Client: The target is a tail protein, possibly just one domain of it: MKTAKDLLERASILLLDEGFTRWTLAELCKWINDGQLEIVIQKPSATARTVNLTMVEGTLQSIPAGYNSILRPVRNVRGEQSDRLPRKVITVAAAEGINSIMPGWHDPYSAPFKQQVAHFIFDEANPRQFYVYPGNNGTGIIEAVLSANPQEVTPKGDPLELESYDVPLGIEDIYFPALTYFVMYRAFAKDTQYAGSAQRATMFYQQFANALGIQVTVETNMSPNVKAGVGGAAVGVDQ

The starting design is a 70-residue minibinder: NSDAEDLQEWVEELKELARRLLKKYKDDPEAVKLAEKALKKLDDADADNFQDLIQAAFEVIEMLEEIFER

Predicted starting complex, target first:
Amino acid sequence: MKTAKDLLERASILLLDEGFTRWTLAELCKWINDGQLEIVIQKPSATARTVNLTMVEGTLQSIPAGYNSILRPVRNVRGEQSDRLPRKVITVAAAEGINSIMPGWHDPYSAPFKQQVAHFIFDEANPRQFYVYPGNNGTGIIEAVLSANPQEVTPKGDPLELESYDVPLGIEDIYFPALTYFVMYRAFAKDTQYAGSAQRATMFYQQFANALGIQVTVETNMSPNVKAGVGGAAVGVDQ
Amino acid sequence: NSDAEDLQEWVEELKELARRLLKKYKDDPEAVKLAEKALKKLDDADADNFQDLIQAAFEVIEMLEEIFER
């Protein structure tokens, strides 16, 4: 399992700054945390967890703290632990369809609230909320896939000591290269006063995006010079 | 500028890193092979071709990352 220490060590070597004199451990760690959030924003499934959600009375439901969005429902379940017996499946529905067929579905006197969920309705405006039909009587439990907030990396002990960062990262190891590229991007973006840093930052951001499988459009001033094949000749200056 | 000079400087820094890894991992034949391959890739890159330099740099970073996984 990769740790923040592992990433800080790799970054320090790639940056040729193993003493953390140009980029401090605290600053690099902040960029680790920024990168974890960016990964989850771009790819919410990166922290996907299957959890049991206990319903509240009504149609409107919320996800618990520690999660940023609900990705999909799975099924109704009977208990909170080890309930392996399947209950009714849940189908995703659009509110517009339910509004047409059962316009009173939010009102328990028009549409009785029940224990099991038949339909799940995403709230497109608020990813931390969703609706269920029938409205729940407050005793239902569903299995759902949620996107968790990545665990924040915080040093345990002296923040000036690399060993204090021997703590787990908040993302899976398969994202370790992407997270490293993000930290490199931020390091070179900060240091734009040196020749080459802005170009390196752009390249690392592109590699971060490529590692996540997302398309990023980046305009670069170098493409025309490379096409011409005369990099040195275009240096310049005519007057 | 500029951009080509930037990339050439970056290539030289990657060569230095590869040389440091050769010394550090001298007792690991697979790591030595990767570091030597990285140096050759950087030496073979066309210094006047921006795309060739970029591709070489990131191919080398991937080779160095394989060394780090050891």
């Amino acid at each position: 399992m990769k740790t923040a220490k592992d990433l800080l060590e790799r970054a320090s070597i790639l940056l040729l700054d193993e003493g953390f004199t140009r980029w401090t451990l605290a600053e690099l760690c902040k960029w680790i945390n920024d990168g974890q959030l960016e990964i989850v924003i771009q790819k919410p499934s990166a922290t996907a967890r299957t959890v049991n959600l206990t319903m509240v009375e009504g149609t409107l439901q919320s996800i618990p703290a520690g999660y940023n969005s609900i990705l999909r429902p799975v099924r109704n379940v009977r208990g909170e632990q080890s309930d392996r017996l399947p209950r009714k499946v849940i189908t995703v529905a659009a509110a517009e369809g339910i509004n047409s067929i059962m316009p009173g579905w939010h009102d328990p006197y028009s549409a009785p609230f029940k224990q099991q969920v038949a339909h799940f309705i995403f709230d497109e405006a608020n990813p931390r909320q969703f609706y269920v039909y029938p409205g729940n009587n407050g005793t239902g439990i569903i299995e759902a896939v949620l996107s968790a907030n990545p665990q924040e990396v915080t040093p345990k002990g002296d923040p000036l000591e690399l060993e204090s960062y021997d703590v787990p990262l908040g993302i899976e190891d398969i994202y370790f290269p992407a997270l490293t590229y993000f930290v490199m991007y931020r390091a070179f973006a900060k240091d734009t006063q040196y020749a080459g840093s802005a170009q390196r930052a752009t390249m690392f951001y592109q590699q971060f995006a490529n590692a996540l499988g997302i398309q990023v459009t980046v305009e670069t001033n170098m493409s025309p010079n490379v096409k011409a094949g005369v990099g040195g000749a275009a240096v310049g200056v005519d007057q | 500028n500029s951009d080509a000079e930037d990339l050439q400087e970056w290539v030289e820094e990657l060569k230095e890193l590869a040389r440091r890894l050769l010394k550090k991992y001298k007792d690991d034949p697979e790591a030595v092979k990767l570091a030597e391959k990285a140096l050759k890739k950087l030496d073979d890159a066309d210094a006047d071709n921006f795309q060739d330099l970029i591709q070489a740099a990131f191919e080398v970073i991937e080779m160095l990352e394989e060394i780090f996984e050891r």

How does it sit on the target?

Consultant: Its three helices have no reliably predicted placement there. All structures and binding effects here are computed, reflecting a prediction model's judgment of the interface rather than measurement.

Client: What does the opening round do, with L17Y and R20H in the binder's helix 1?

Consultant: The pair is expected to hurt. With no dependable pose before or after, contacts cannot say why. The start remains the working design.

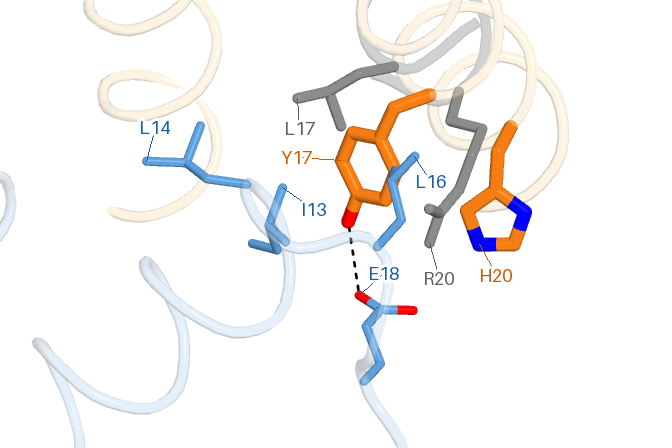
L17Y and R20H with target I13, L14, L16 and E18; old side chains are gray, new ones orange and target residues blue. In every panel, a dashed line is a polar contact in that particular model; the discussion ignores those that don't recur across predictions.

Client: What about F68L, in helix 3?

Consultant: It is predicted to stabilize the complex and enters the working design. A pose emerges, with L68 against target R10 and I13. Leucine may fit that surface more easily than a rigid aromatic ring.

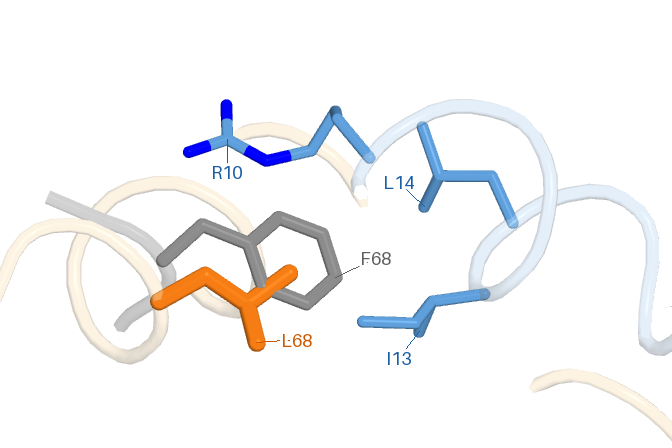
F68L with target R10, I13 and L14.

Client: And L7M, in helix 1?

Consultant: Predicted binding is essentially unchanged, so L7 stays. Methionine rests against target M203, which leucine only grazes, but binder E65 loses its salt bridge to target R10. The effects may cancel.

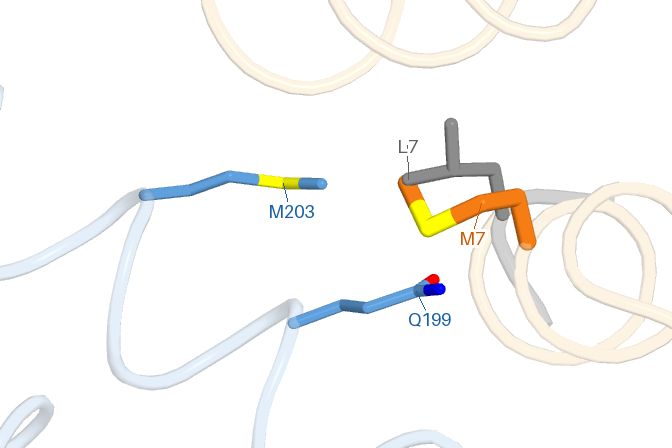
L7M with target Q199 and M203.

Client: How do D3P, D44E, I54T and F58M fare together?

Consultant: They are expected to help, and all join the working design. In helix 3, T54 keeps isoleucine's contact with target M203, while M58 retains target Q207 but gives up phenylalanine's contacts with M203 and F204. Binder E62 gains a hydrogen bond to Q207, and E65 loses its bridge. Position 3 still skims target Q199, and 44 makes no lasting contact. No single substitution can take the credit.

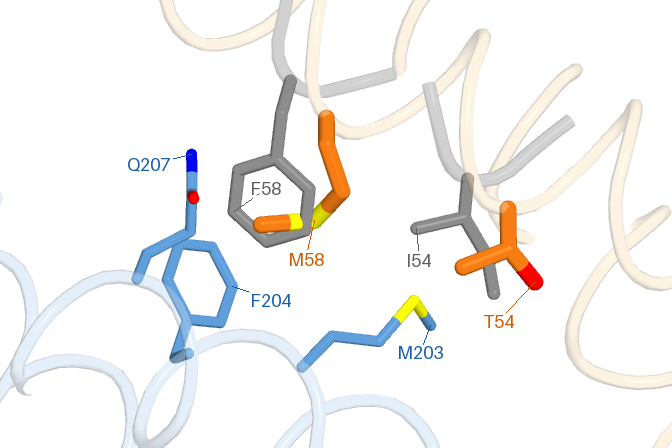
F58M and I54T with target M203, F204 and Q207.

Client: What follows from I61V and E69S, in helix 3?

Consultant: This variant is expected to be a weaker binder and is dropped. Valine still meets target F204, but serine replaces glutamate's salt bridges to target K2 and R10 with a hydrogen bond to R10. Binder E13 also loses its bridge to target R200. Despite gains elsewhere, lost charge pairing may be the cost.

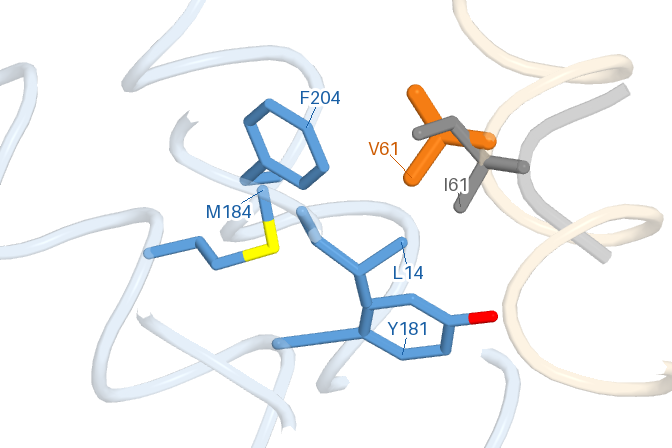
I61V with target L14, Y181, M184 and F204.

Client: And E9K with E62D?

Consultant: They are predicted to destabilize the complex, so neither stays. D62 adds a hydrogen bond to target Y181 while keeping Q207. In helix 1, however, K9 loses glutamate's faint contact with target R200, and binder E13's bridge to it disappears. A positive charge near that arginine may be unwelcome.

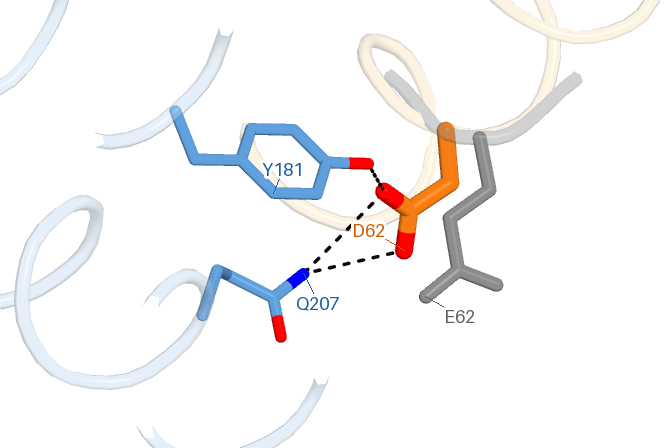
E62D with target Y181 and Q207.

Client: What about L7I, E9D, E13L and E62D?

Consultant: The set is expected to hurt badly and is discarded. No reliable pose remains. Leucine cannot reproduce binder E13's salt bridge from helix 1 to target R200, a plausible cause, though the other substitutions may contribute.

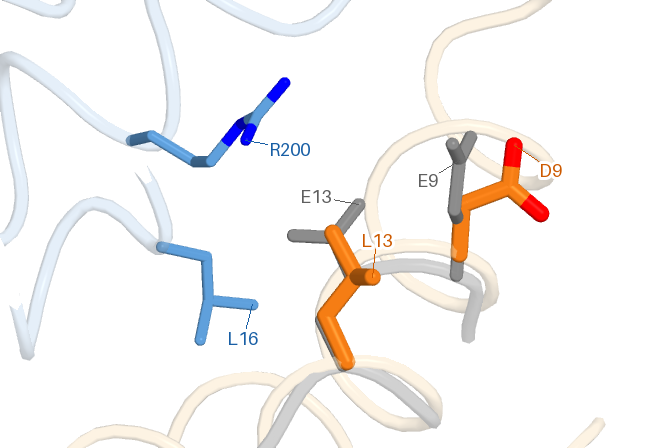
E13L and E9D with target L16 and R200.

Client: How about D6R, L7M, L34I and I61V?

Consultant: They are predicted to destabilize the complex severely, and none is kept. R6, in helix 1, lies against target A195 and G196 but forfeits aspartate's bridge to R200, so charge reversal is a suspect. M7 only brushes target Q199, V61 still meets F204, and position 34, in helix 2, makes no steady contact.

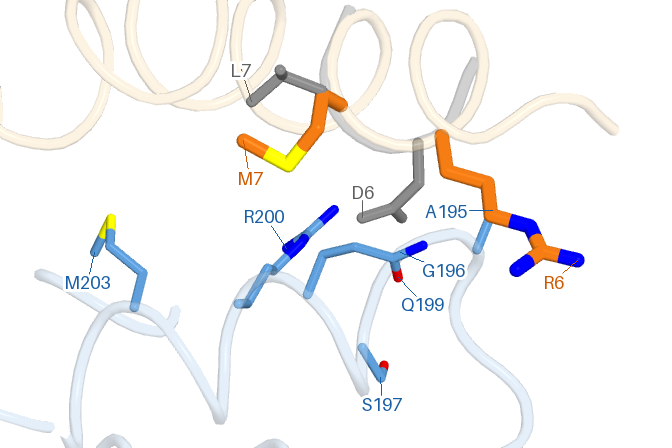
D6R and L7M with target G196, Q199, R200 and M203.

Client: What does Q51F do in helix 3?

Consultant: It is expected to hurt, so Q51 stays. Neither side chain holds a target contact, and binder R20 even gains a bridge to target E18. The contacts leave this result unexplained.

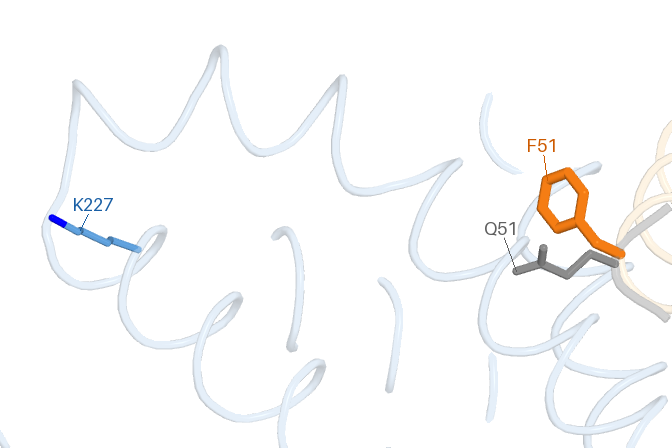
Q51F with target K227.

Client: And E13G with R20H?

Consultant: The prediction is a weaker binder, which is set aside. Glycine loses the bridge to target R200 and most of the packing on L16, while H20 loses arginine's light touch on target L16 and E18. The pose shifts, and binder D6, W10 and L17 shed contacts. Glycine's flexibility may also loosen helix 1.

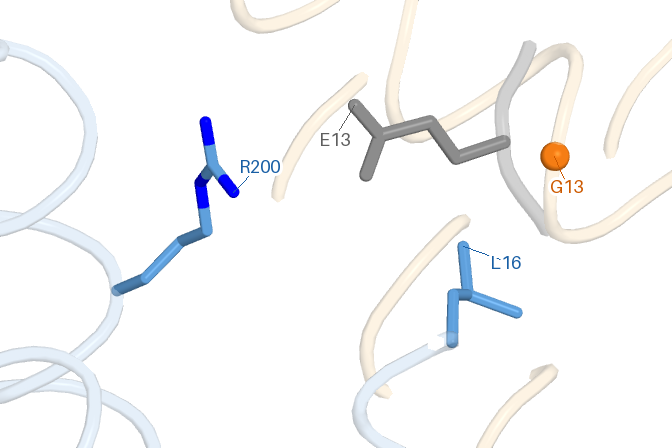
E13G with target L16 and R200.

Client: What about E13W alone?

Consultant: It is predicted to destabilize the complex greatly and is rejected. The pose becomes uncertain. This round isolates position 13, suggesting that a bulky neutral ring cannot replace a side chain that both lies against target L16 and pairs with R200.

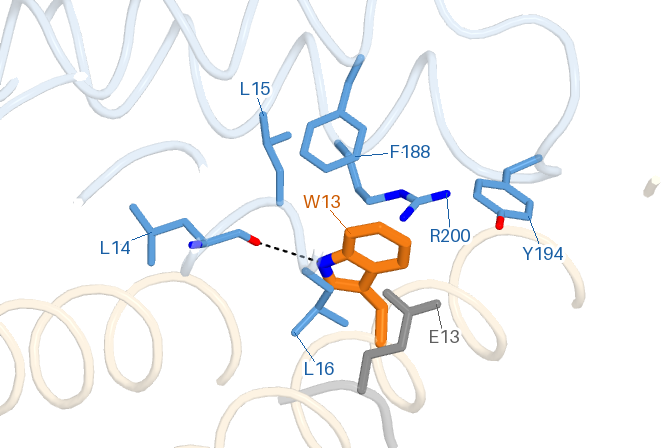
E13W with target L16, Y194 and R200.

Client: And E13L with Q51H?

Consultant: A much weaker binder is expected, so neither carries forward. Again the model cannot place the binder. Since Q51 has no steady contact to lose, removing the charge that pairs with target R200 seems the likelier cause.

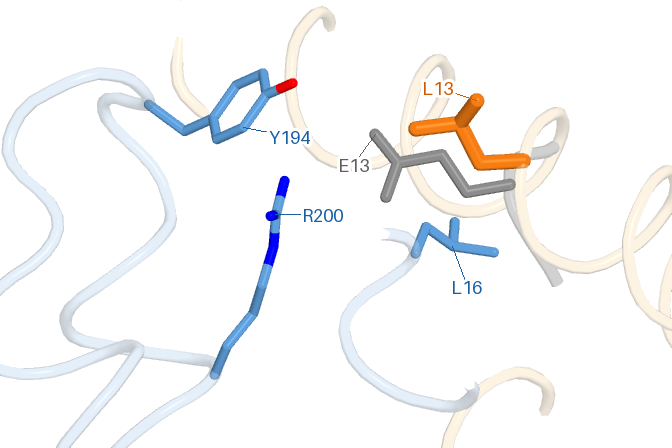
E13L with target L16, Y194 and R200.

Client: What happens with E9L and E69V?

Consultant: They are expected to hurt considerably and are dropped. Position 9 grazes target R200 either way, but V69 abandons the bridges to target K2 and R10, only brushing R10. That basic patch probably needs an acidic partner.

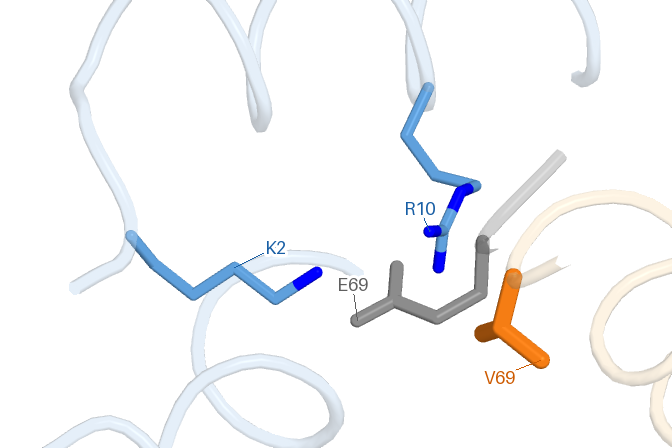
E69V with target K2 and R10.

Client: How do E13K and E69N fare?

Consultant: The complex is predicted to be strongly destabilized, so both glutamates stay. K13 still rests on target L16 but cannot pair with R200, and N69 offers only a hydrogen bond to target R10. The binder shifts, plausibly because both ends of the interface lose charge pairing.

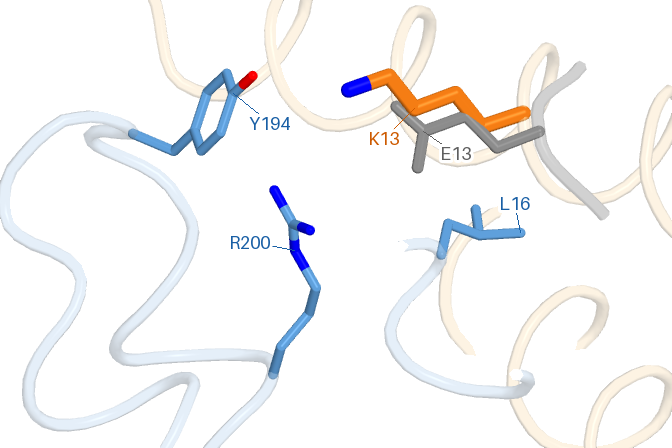
E13K with target L16, Y194 and R200.

Client: What about W10H and F50L?

Consultant: They are predicted to stabilize the complex, and both enter the working design. H10, in helix 1, keeps tryptophan's contacts with target R200, M203 and F204. L50, in helix 3, keeps target Q199. Binder D6 now reaches Q199, M58's backbone hydrogen-bonds to Q207 as E62 lets go, and E65 regains its bridge to target R10. Smaller side chains may allow closer seating, though their separate effects are unknown.

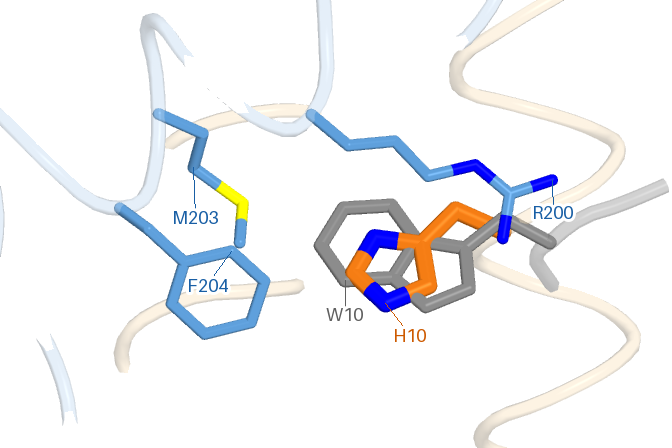
W10H with target R200, M203 and F204.

Client: And D6P, M58W, E65Q and L68I?

Consultant: They are expected to hurt severely and are discarded. No trustworthy pose survives. Proline may distort helix 1, tryptophan may crowd methionine's place against target M203, Q206 and Q207, and glutamine cannot form a salt bridge with target R10. Isoleucine also reshapes the contact with target R10 and I13. The blame cannot be divided.

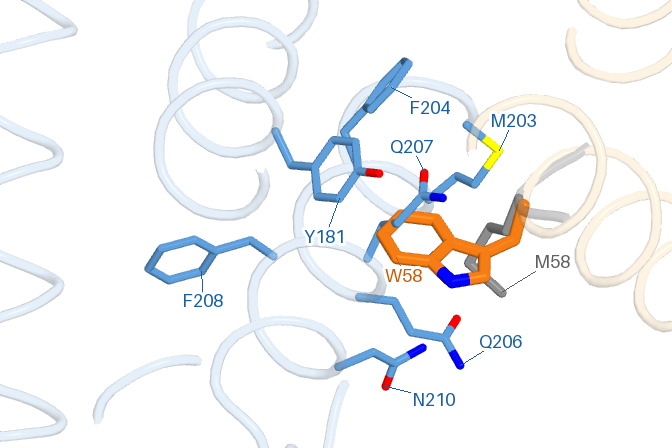
M58W laid onto the earlier design's pose, with target M203, Q206 and Q207.

Client: What do E13D and E65I do?

Consultant: This should be a far weaker binder, by prediction, and it is not kept. D13 preserves the contacts with target L16 and R200. I65, in helix 3, lies against target L14 and Y181 but loses glutamate's bridge to R10 and hydrogen bond to Y181. Nonpolar packing seems a poor exchange here.

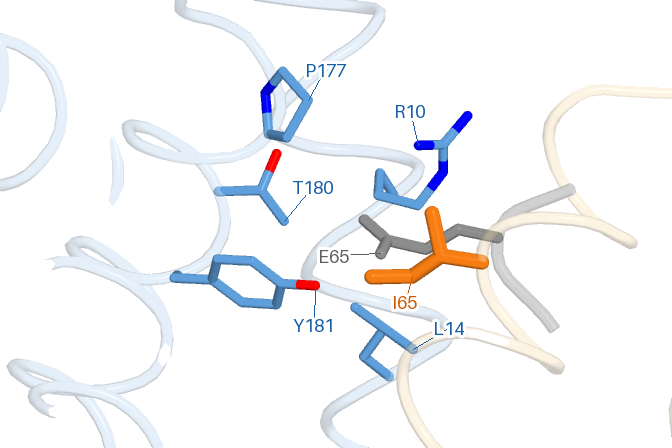
E65I with target R10, L14 and Y181.

Client: And E13D, R20M, A56V and I61V?

Consultant: The combination is predicted to destabilize the complex, leaving the working design unchanged. D13 and V61 retain their partners, M20 loses a slight contact with target L16, and position 56 makes no lasting contact. Binder L17 slips off target I13. Shorter side chains may fit less snugly, but the contacts give no clear cause.

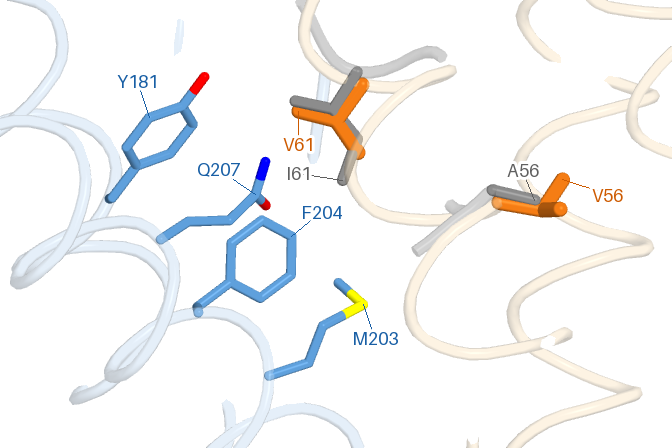
I61V and A56V with target Y181, M203, F204 and Q207.

Client: Which design comes out best overall?

Consultant: The one carrying D3P, W10H, D44E, F50L, I54T, F58M and F68L. It is expected to be a much stronger binder than the start, with a confidently modelled interface: NSPAEDLQEHVEELKELARRLLKKYKDDPEAVKLAEKALKKLDEADADNLQDLTQAAMEVIEMLEEILER

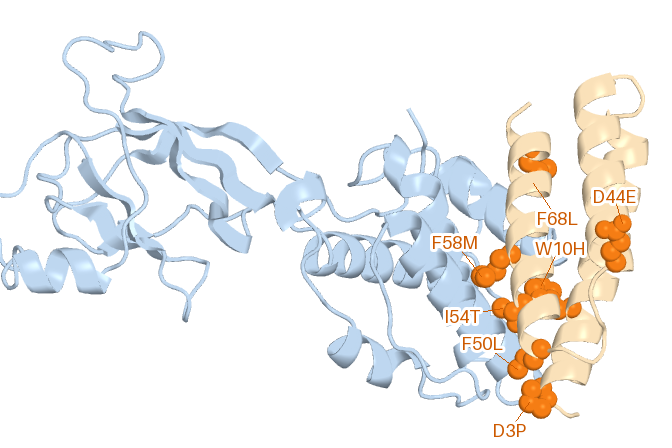
The final complex, with the target pale blue, the binder pale orange and side chains that differ from the start as orange spheres.

Client: So what does this target want from a binder?

Consultant: The predictions favor helices 1 and 3 presenting acidic side chains around a largely nonpolar center. Binder E13 pairs with target R200, E69 with K2 and R10, and E65 with R10 while hydrogen-bonding to Y181. Aspartate at 13 keeps the bridge, but neither variant carrying it is favored.

For packing, they favor moderately sized side chains. Binder H10, T54, M58 and I61 cover the target's M203, F204 and Q207 surface, while L17 and L68 cover the region around target I13. At the edge, binder P3, D6 and L50 meet target Q199.

They argue against removing or reversing the charges at binder positions 6, 13, 65 and 69, although most of that evidence comes from combined substitutions. They also disfavor aromatics at 13, 51 and 68, and every variant with valine at 61 fares worse in prediction. Extra contacts alone are no assurance of stronger predicted binding.